An antibody Fv against a CoA-binding protein

A protein surface made of helices and an adjoining tail poses a mixed chemical problem, since a partner must accommodate nonpolar patches, charged side chains and exposed backbone all at once. This was the task for an antibody Fv directed at a CoA-binding protein from the Nitrospinae/Tectomicrobia group. All structures and binding effects described here were computed, and none was tested by experiment.

Target sequence: MNPSERRLAEILANARTIAVVGLSDDPGRASHRIAAYLQAAGYRILPVNPEVPEALGEKSFRSLEEIAGPVDIVDVFRRPALIPPVAEDFLRMKARPPVFWMQKGIAHPESARRLEAAGAEVVQDLCIKTAHRLLLAGQPSG

Starting Fv: VH: QVQLQQSGAELVKPGASVKISCKASGYTFTNYDMNWVKQRPGKGLEWIGQIYPGNGDTNYNGKFKGKATLTADKSSSTAYMQFSSLTSEDSAVYFCARNLGPWNKALGYWGQGTTLTVSS VL: DIQMTQTTSSLSASLGDRVSISCRASQDLVVLLNWYQQKPDGTVKLLIHYIKNLASGVPSRFSGSGFGTDYSLTITNLEQEDIATYFCQQTRKYPFTFGAGTKLEIK

Co-folded model of the target and the binder:
Amino acid sequence: MNPSERRLAEILANARTIAVVGLSDDPGRASHRIAAYLQAAGYRILPVNPEVPEALGEKSFRSLEEIAGPVDIVDVFRRPALIPPVAEDFLRMKARPPVFWMQKGIAHPESARRLEAAGAEVVQDLCIKTAHRLLLAGQPSG
Amino acid sequence: QVQLQQSGAELVKPGASVKISCKASGYTFTNYDMNWVKQRPGKGLEWIGQIYPGNGDTNYNGKFKGKATLTADKSSSTAYMQFSSLTSEDSAVYFCARNLGPWNKALGYWGQGTTLTVSS
Amino acid sequence: DIQMTQTTSSLSASLGDRVSISCRASQDLVVLLNWYQQKPDGTVKLLIHYIKNLASGVPSRFSGSGFGTDYSLTITNLEQEDIATYFCQQTRKYPFTFGAGTKLEIK
Repeated sequence: MNPSERRLAEILANARTIAVVGLSDDPGRASHRIAAYLQAAGYRILPVNPEVPEALGEKSFRSLEEIAGPVDIVDVFRRPALIPPVAEDFLRMKARPPVFWMQKGIAHPESARRLEAAGAEVVQDLCIKTAHRLLLAGQPSG
Repeated sequence: QVQLQQSGAELVKPGASVKISCKASGYTFTNYDMNWVKQRPGKGLEWIGQIYPGNGDTNYNGKFKGKATLTADKSSSTAYMQFSSLTSEDSAVYFCARNLGPWNKALGYWGQGTTLTVSS
Repeated sequence: DIQMTQTTSSLSASLGDRVSISCRASQDLVVLLNWYQQKPDGTVKLLIHYIKNLASGVPSRFSGSGFGTDYSLTITNLEQEDIATYFCQQTRKYPFTFGAGTKLEIK
């Protein structure tokens, strides 16, 4: 089960650096559009994709383990079958991030339980752009 | 690098109309909301409303609907606020202010202010 | 409308002091609470957004905190340049609203 809306707002408000696993260099792909949104919102984006050398003006990492500096959120665009190896990479990071975020359509409850047991907060099946727009950009509804 | 340059002080008579300008530079004008804020002498700040220059959409504080009209000219990167039927209650300093980010509605960049005096 | 209340209208302190300025909202703001500084010459700048995130160029002696409806701006090691009026603001719901301001004077 995902963190509350309040907790999601706190996570997004306090984060500065987001590593995006599966970030494409094709502007037509969801991973690219959503990462571009986050970059425009003021987050530093670290692309993580062994097949992409650069995205959004940032050099890409081949895996999460290559990232030496702090990361606040790992945002994952990988089909569910590929979540376990990404979760293992996350757990091996030198400066382990507090948050593992699986995008809309992506859930892996077994990996989520393992990550939570290791102290991470896990978000499943939720678009990070949608959450940011609803929780931080201010809602126009009365 | 972001700069908001407002038009100069205005002295007007009750019942008149006035149009205050805010010229933007150092960023893509059409991508950020432009806000307007009122401050009466010795008083606090009141949000008047905002305009998104990209498509002209506006949101007004209901207190200022019918009093203030917000417009933007994309070709000159200039936002405008027009008042009608001025009274002494409209005497104030008026600021334009840009959102901190496209989705962050904190007022990140402020103009220098324009003093409006309504006097008979 | 969400009302923003700053009950202290003015505050006097000495150079080097620590002060806190309170702000209360009539509704939960979650994280959508900002602070502004207005200098005596009338210029305004953003200090803090999302409760505690310092705007670019703002000294670390400024900090923000709060939860739900209760928020604080704290200034440590007060300097002469901190003479100003401080406003909180919510951006959760239209119309965006400000507190009445707290004027800080240094003796």

Binder residues carry the label HC (heavy chain) or LC (light chain), and unlabelled residues belong to the target. Numbering is sequential along each chain. Every step was made on the current lead, initially the starting Fv.

The first step put asparagine in place of LC Asp28, threonine for LC Val31, isoleucine for LC Leu32 and leucine for LC Tyr94. The aspartate had formed a salt bridge with Arg6, and the valine had rested on Ala9, Glu10 and Ala13. The leucine had covered Leu136, while the tyrosine grazed Pro140. Predicted binding deteriorated sharply, and no reliable complex emerged. Removing a charge partner and making a packing residue polar may both have contributed.

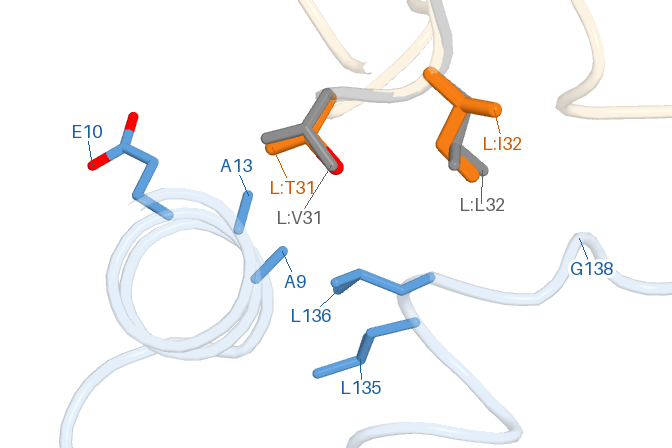
LC Val31 to threonine and LC Leu32 to isoleucine, overlaid on the earlier pose near Ala9, Ala13 and Leu136, with old side chains gray, new ones orange and target residues blue. Dashes in these pictures mark polar contacts in a single prediction; the description keeps to bonds found in a majority of the models.

Next came histidine in place of HC Trp103, which lay against Tyr37, Arg133 and Ala137. It was joined by isoleucine for LC Val30, lysine for LC Arg92 and phenylalanine for LC Tyr94, which had only brushed Arg6/Ala9, Gly138/Gln139 and Pro140, respectively. The variant was predicted to bind about as well as the current lead, which was kept. The histidine met Tyr37, Ala40 and Ala41, and the isoleucine met Arg6. The lysine hydrogen-bonded to Gln139, backbone to backbone, and the phenylalanine lay along Gln139 to Ser141. These gains perhaps only offset the lost tryptophan contacts.

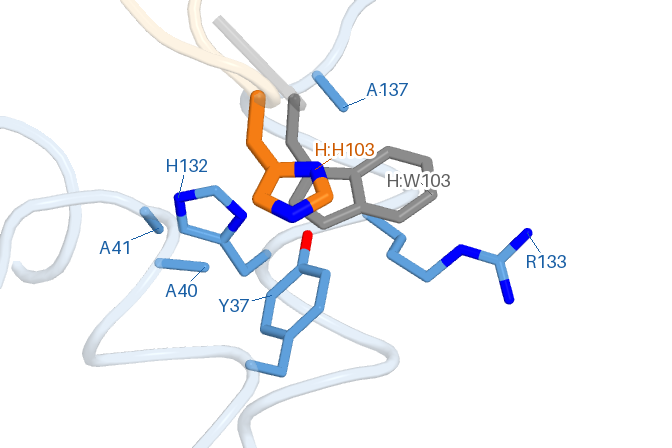
Histidine in place of HC Trp103, with Tyr37, Ala40, Ala41, Arg133 and Ala137.

Histidine in place of HC Trp103 was then combined with isoleucine for LC Val31, the residue over Ala9, Glu10 and Ala13. Alanine also replaced HC Gly108 and tyrosine replaced LC Phe96, neither of which had touched the target steadily. The modelled interaction was strongly disfavored and lacked a dependable pose. Since the histidine had just been tolerated, suspicion fell on the other mutations, including the added bulk at LC 31.

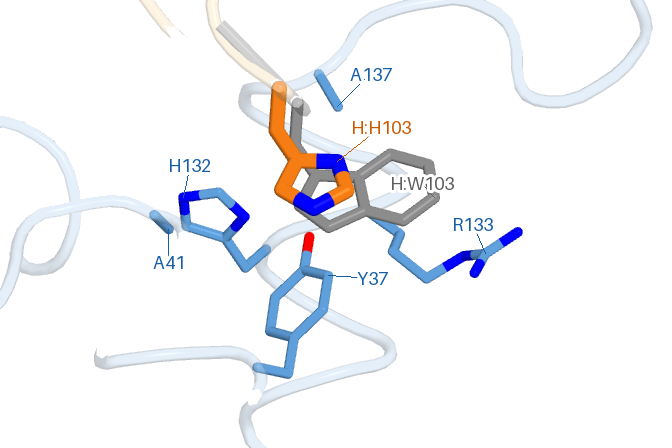
Histidine in place of HC Trp103, near Tyr37, Ala41, His132 and Ala137.

The fourth step placed isoleucine at HC Pro102, which skimmed Ala40, and histidine at HC Asn104, which had no stable contact. The computed verdict was favorable, and this variant became the current lead. Neither new side chain gained a contact, but HC Trp103 now reached Ala40 and LC Asn53 hydrogen-bonded to Asn14. The benefit was probably indirect, perhaps a resettling of the loop once proline was gone.

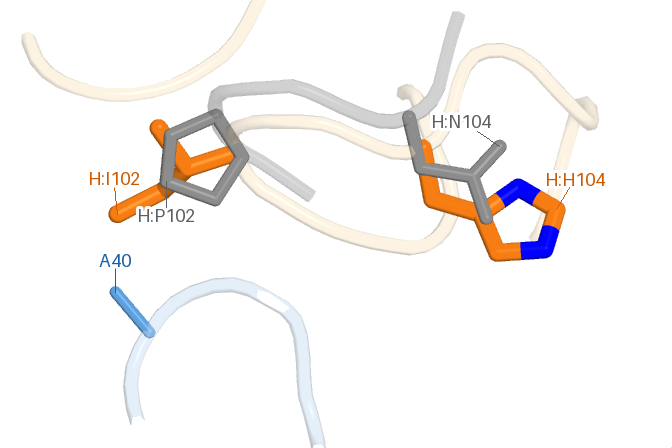
Isoleucine and histidine in place of HC Pro102 and HC Asn104, beside Ala40.

Phenylalanine in place of HC Asn55 followed, with proline for HC Asp57, arginine for HC Lys105 and isoleucine for LC Tyr50. The asparagine had made no steady contact, and the aspartate had touched Gly142. The lysine had hydrogen-bonded to the backbone of Ala137 and Gln139, and the tyrosine had spanned Ala13 and Leu136. Much weaker binding was expected, and no trustworthy pose was found. Losing a ring that bridged two helices was one plausible cause.

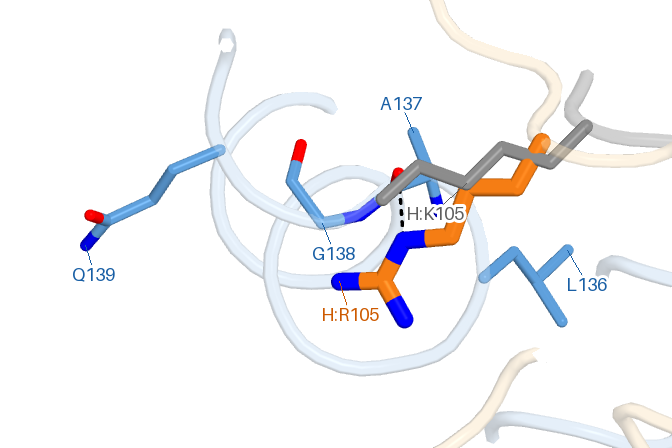
Arginine in place of HC Lys105, beside Leu136 to Gln139.

The sixth step introduced asparagine in place of HC Asp33, which grazed Ser141, and glutamate for LC Asp28, the partner of Arg6. Threonine replaced LC Tyr50 over Ala13 and Leu136, and histidine replaced LC Asn53, which had hydrogen-bonded to Asn14 and the Ala13 backbone. This form was predicted to hold the target far less tightly, with no settled pose. Glutamate preserved the charge, so altered reach or the disturbance around Ala13 seemed likelier explanations.

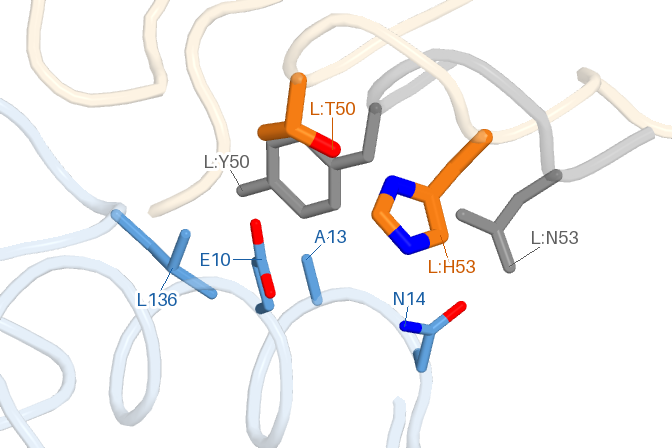
LC Asn53 to histidine and LC Tyr50 to threonine, near Glu10, Ala13, Asn14 and Leu136.

Phenylalanine in place of the noncontacting HC Asn55 was then paired with glutamate for HC Asp57, which rested on Gly142. Predicted binding declined. Neither new residue engaged the target, and although LC Val30 gained a backbone hydrogen bond to Arg6, LC Asn53 lost its bond to Ala13. The longer acid apparently fitted the tip of the tail less well.

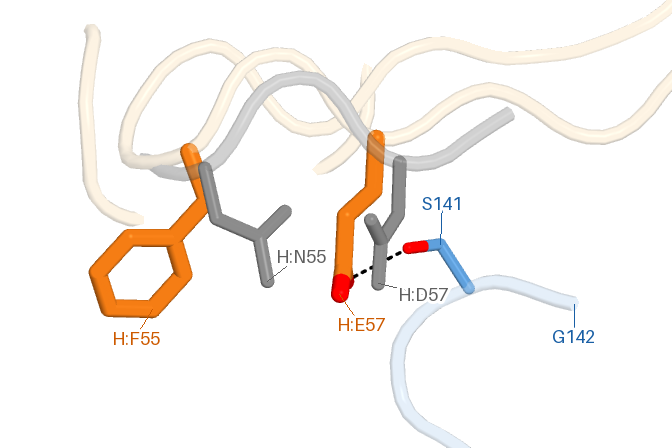
HC Asp57 to glutamate and HC Asn55 to phenylalanine, with Ser141 and Gly142.

The eighth step put glycine in place of HC Asp57, the Gly142 contact, and isoleucine for LC Lys52, which brushed Asn14. The variant was modelled as a weaker binder than the current lead. The isoleucine pressed against Asn14, but the glycine scarcely reached Ser141 and Gly142. Nonpolar contact with a polar amide may have been poor compensation for the missing aspartate.

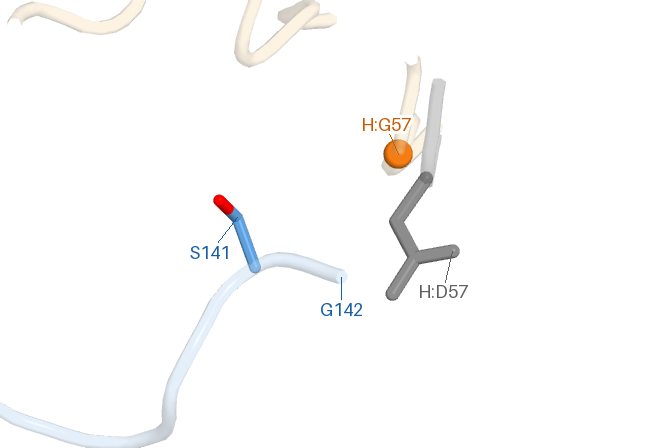
Glycine in place of HC Asp57, beside Ser141 and Gly142.

Histidine was next tried in place of HC Trp103, which by then covered Tyr37, Ala40, Ala41 and Ala137. Proline replaced HC Lys105, the donor to the Ala137 and Gln139 backbone. Isoleucine replaced LC Val30, loosely near Arg6 and Ala9, and tryptophan replaced the noncontacting LC Phe96. The predicted interaction was favored, making this the current lead.

The histidine retained Tyr37, Ala40 and Ala41, the proline took over Ala137, the isoleucine met Arg6, and the tryptophan reached Gly138 and Gln139. LC Tyr50 gained a hydrogen bond to the Leu136 backbone, while LC Asn53 released Asn14. The histidine and isoleucine had appeared in a neutral step, so snug packing by proline and tryptophan was a plausible, though unisolated, source of the gain.

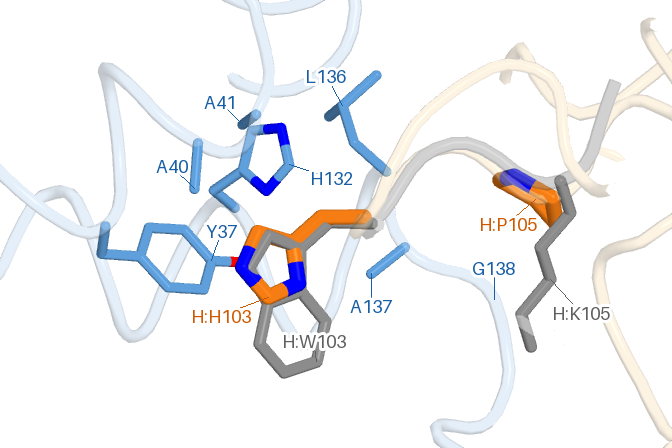
HC Trp103 to histidine and HC Lys105 to proline, with Tyr37, Ala40, Ala41 and Ala137.

The tenth step restored lysine in place of HC Pro105, which sat on Ala137. It added tryptophan for HC Tyr52 and arginine for HC Asn59, which had respectively grazed and packed against Ser141, and glycine for LC Arg92, lightly touching Gly138 and Gln139. The computed verdict was strongly unfavorable, with no credible pose. Earlier leads had accommodated the lysine, so crowding at Ser141 or a loosened light-chain loop may have mattered more.

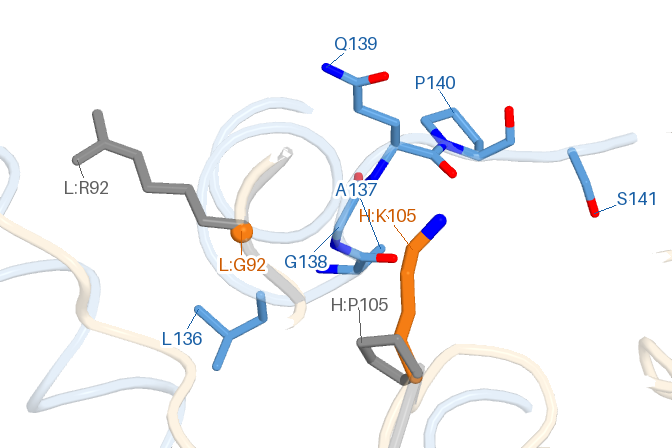
HC Pro105 to lysine and LC Arg92 to glycine, overlaid on the earlier pose beside Leu136 to Ser141.

Alanine then went in place of the noncontacting HC Gly101, and valine in place of LC Leu32, which covered Leu136. Phenylalanine replaced LC Arg92, at the edge of Gly138 and Gln139, and leucine replaced LC Tyr94, which now packed on Gln139 and hydrogen-bonded to its backbone. Stronger binding was expected, and the variant became the current lead.

The alanine met Ala41, and HC Ile102 and HC His103 formed main-chain hydrogen bonds with Ala40. The phenylalanine lay on Gln139 and the leucine on Pro140 and Ser141, each pairing its backbone with that of Gln139. The valine only skimmed Leu135 and Leu136. Backbone pairing sheltered by nonpolar side chains probably outweighed that loss. Leucine at LC 94 had also featured in the first step, showing how a useful or harmless mutation can be masked by its companions.

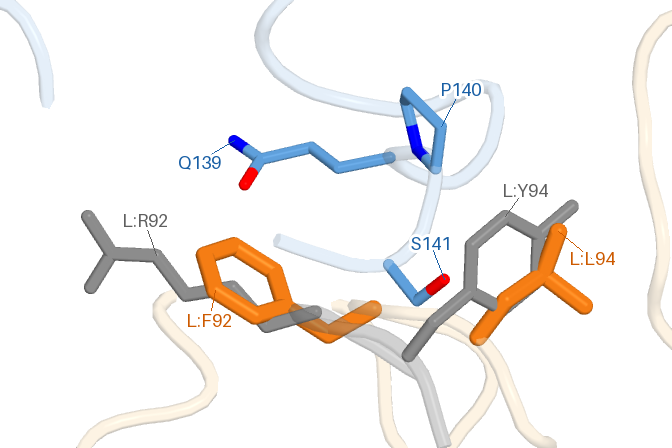
LC Tyr94 to leucine and LC Arg92 to phenylalanine, along Gln139, Pro140 and Ser141.

The twelfth step put threonine in place of LC Asp28, the Arg6 partner. It also put leucine for LC Phe92, asparagine for LC Leu94 and tyrosine for LC Trp96, which together lined Gly138 to Ser141. This form was predicted to grip far less tightly, and its placement was uncertain. It presumably gave up both the salt bridge and much of the cover over the tail.

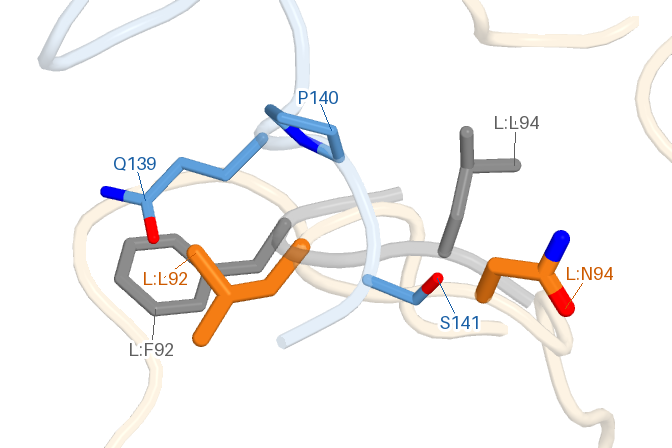
LC Leu94 to asparagine and LC Phe92 to leucine, overlaid on the earlier pose at Gln139 to Ser141.

Phenylalanine in place of HC His103, against Tyr37, Ala40 and Ala41, was then paired with methionine for LC Val31, against Ala9, Glu10 and Ala13. Modelled binding fell below that of the current lead. Both new residues kept the same partners, and LC Val32 even closed on Leu136, so the contacts did not explain the decline.

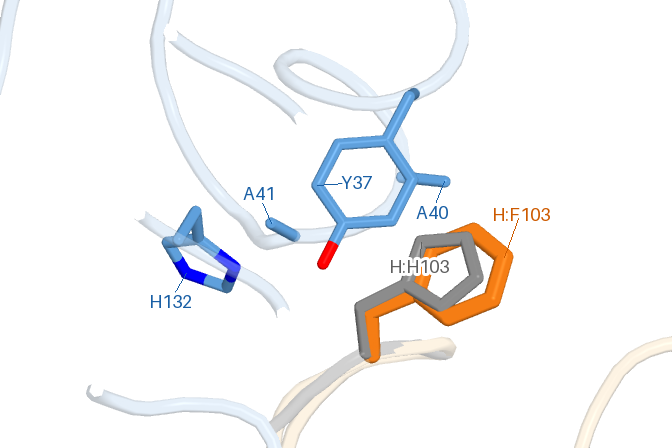
Phenylalanine in place of HC His103, with Tyr37, Ala40, Ala41 and His132.

The fourteenth step placed lysine at LC Tyr50, which spanned Ala13 and Leu136, and threonine at LC Asn53, bonded to the Ala13 backbone. Aspartate replaced LC Thr91, which grazed Gly138, and glutamate replaced LC Leu94, along Gln139 to Ser141. The variant was predicted to be a far weaker binder, without a convincing pose. Bringing charges against uncharged surfaces probably cost hydration that nothing repaid.

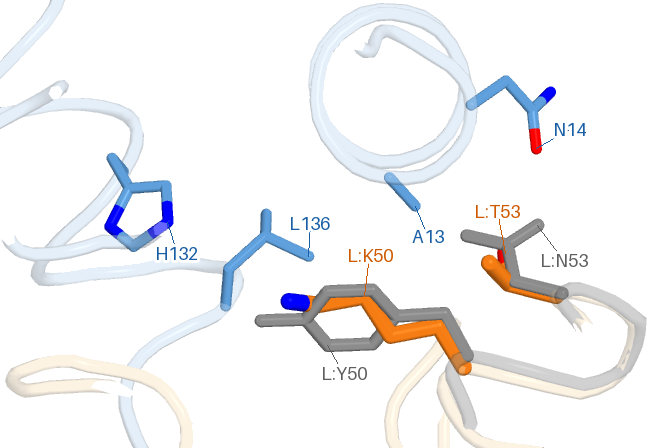
LC Tyr50 to lysine and LC Asn53 to threonine, overlaid on the earlier pose near Ala13, Asn14 and Leu136.

Leucine then went in place of LC Asp28 and LC Ile30, both engaged with Arg6, and of LC Phe92, on Gln139. Serine replaced LC Tyr50 over Ala13 and Leu136. The computed interaction was heavily disfavored, and no pose could be trusted. Stripping out the salt bridge and the aromatic rings likely weakened several anchors together.

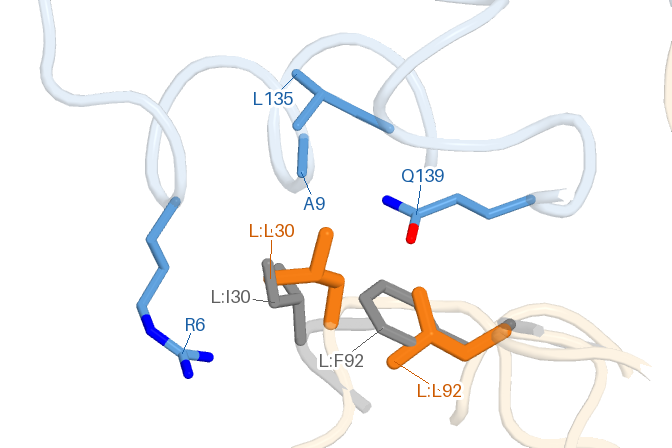
Leucine in place of LC Phe92 and LC Ile30, overlaid on the earlier pose near Arg6, Ala9, Leu135 and Gln139.

The best design was the product of the eleventh step, which also carried the mutations of the fourth and ninth. It was predicted to bind far better than the starting Fv, with a confidently modelled interface.

Final Fv: VH: QVQLQQSGAELVKPGASVKISCKASGYTFTNYDMNWVKQRPGKGLEWIGQIYPGNGDTNYNGKFKGKATLTADKSSSTAYMQFSSLTSEDSAVYFCARNLAIHHPALGYWGQGTTLTVSS VL: DIQMTQTTSSLSASLGDRVSISCRASQDLIVVLNWYQQKPDGTVKLLIHYIKNLASGVPSRFSGSGFGTDYSLTITNLEQEDIATYFCQQTFKLPWTFGAGTKLEIK

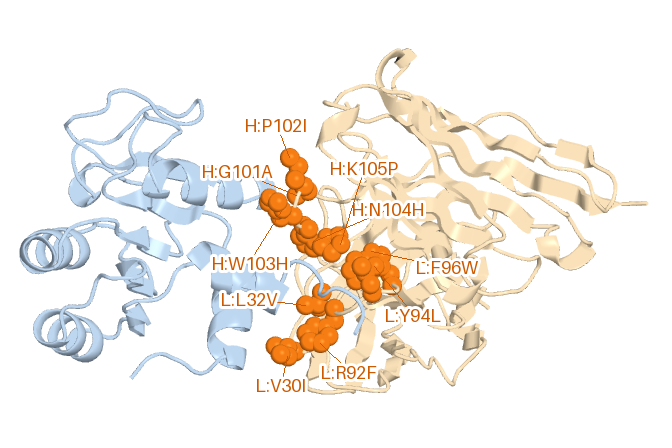
The final complex, with the target pale blue, the binder pale orange and side chains that differ from the start as orange spheres.

On the target's first helix, the predictions favored a short acid at LC 28 facing Arg6, supported by LC Ile30 and the framework residue LC Phe67. They favored a compact valine at LC 31 over Ala9 and Ala13, a tyrosine at LC 50 bridging Ala13 and Leu136, and an asparagine at LC 53 bonded to the Ala13 backbone. Around Tyr37, Ala40 and Ala41, the preferred arrangement was HC Ala101, HC Ile102 and HC His103, close enough for backbone pairing. The tail was best served by nonpolar cover from HC Pro105, LC Phe92, LC Leu94 and LC Trp96, with main-chain hydrogen bonds to Gln139.

The predictions argued against shrinking or charging the residues over Leu136 and the tail too freely, and above all against replacing LC Asp28, LC Val31 or LC Tyr50. Every variant altered at those positions, or at HC Asp57, was predicted to bind more weakly. Because mutations always came in groups, these preferences remain inferences about combinations.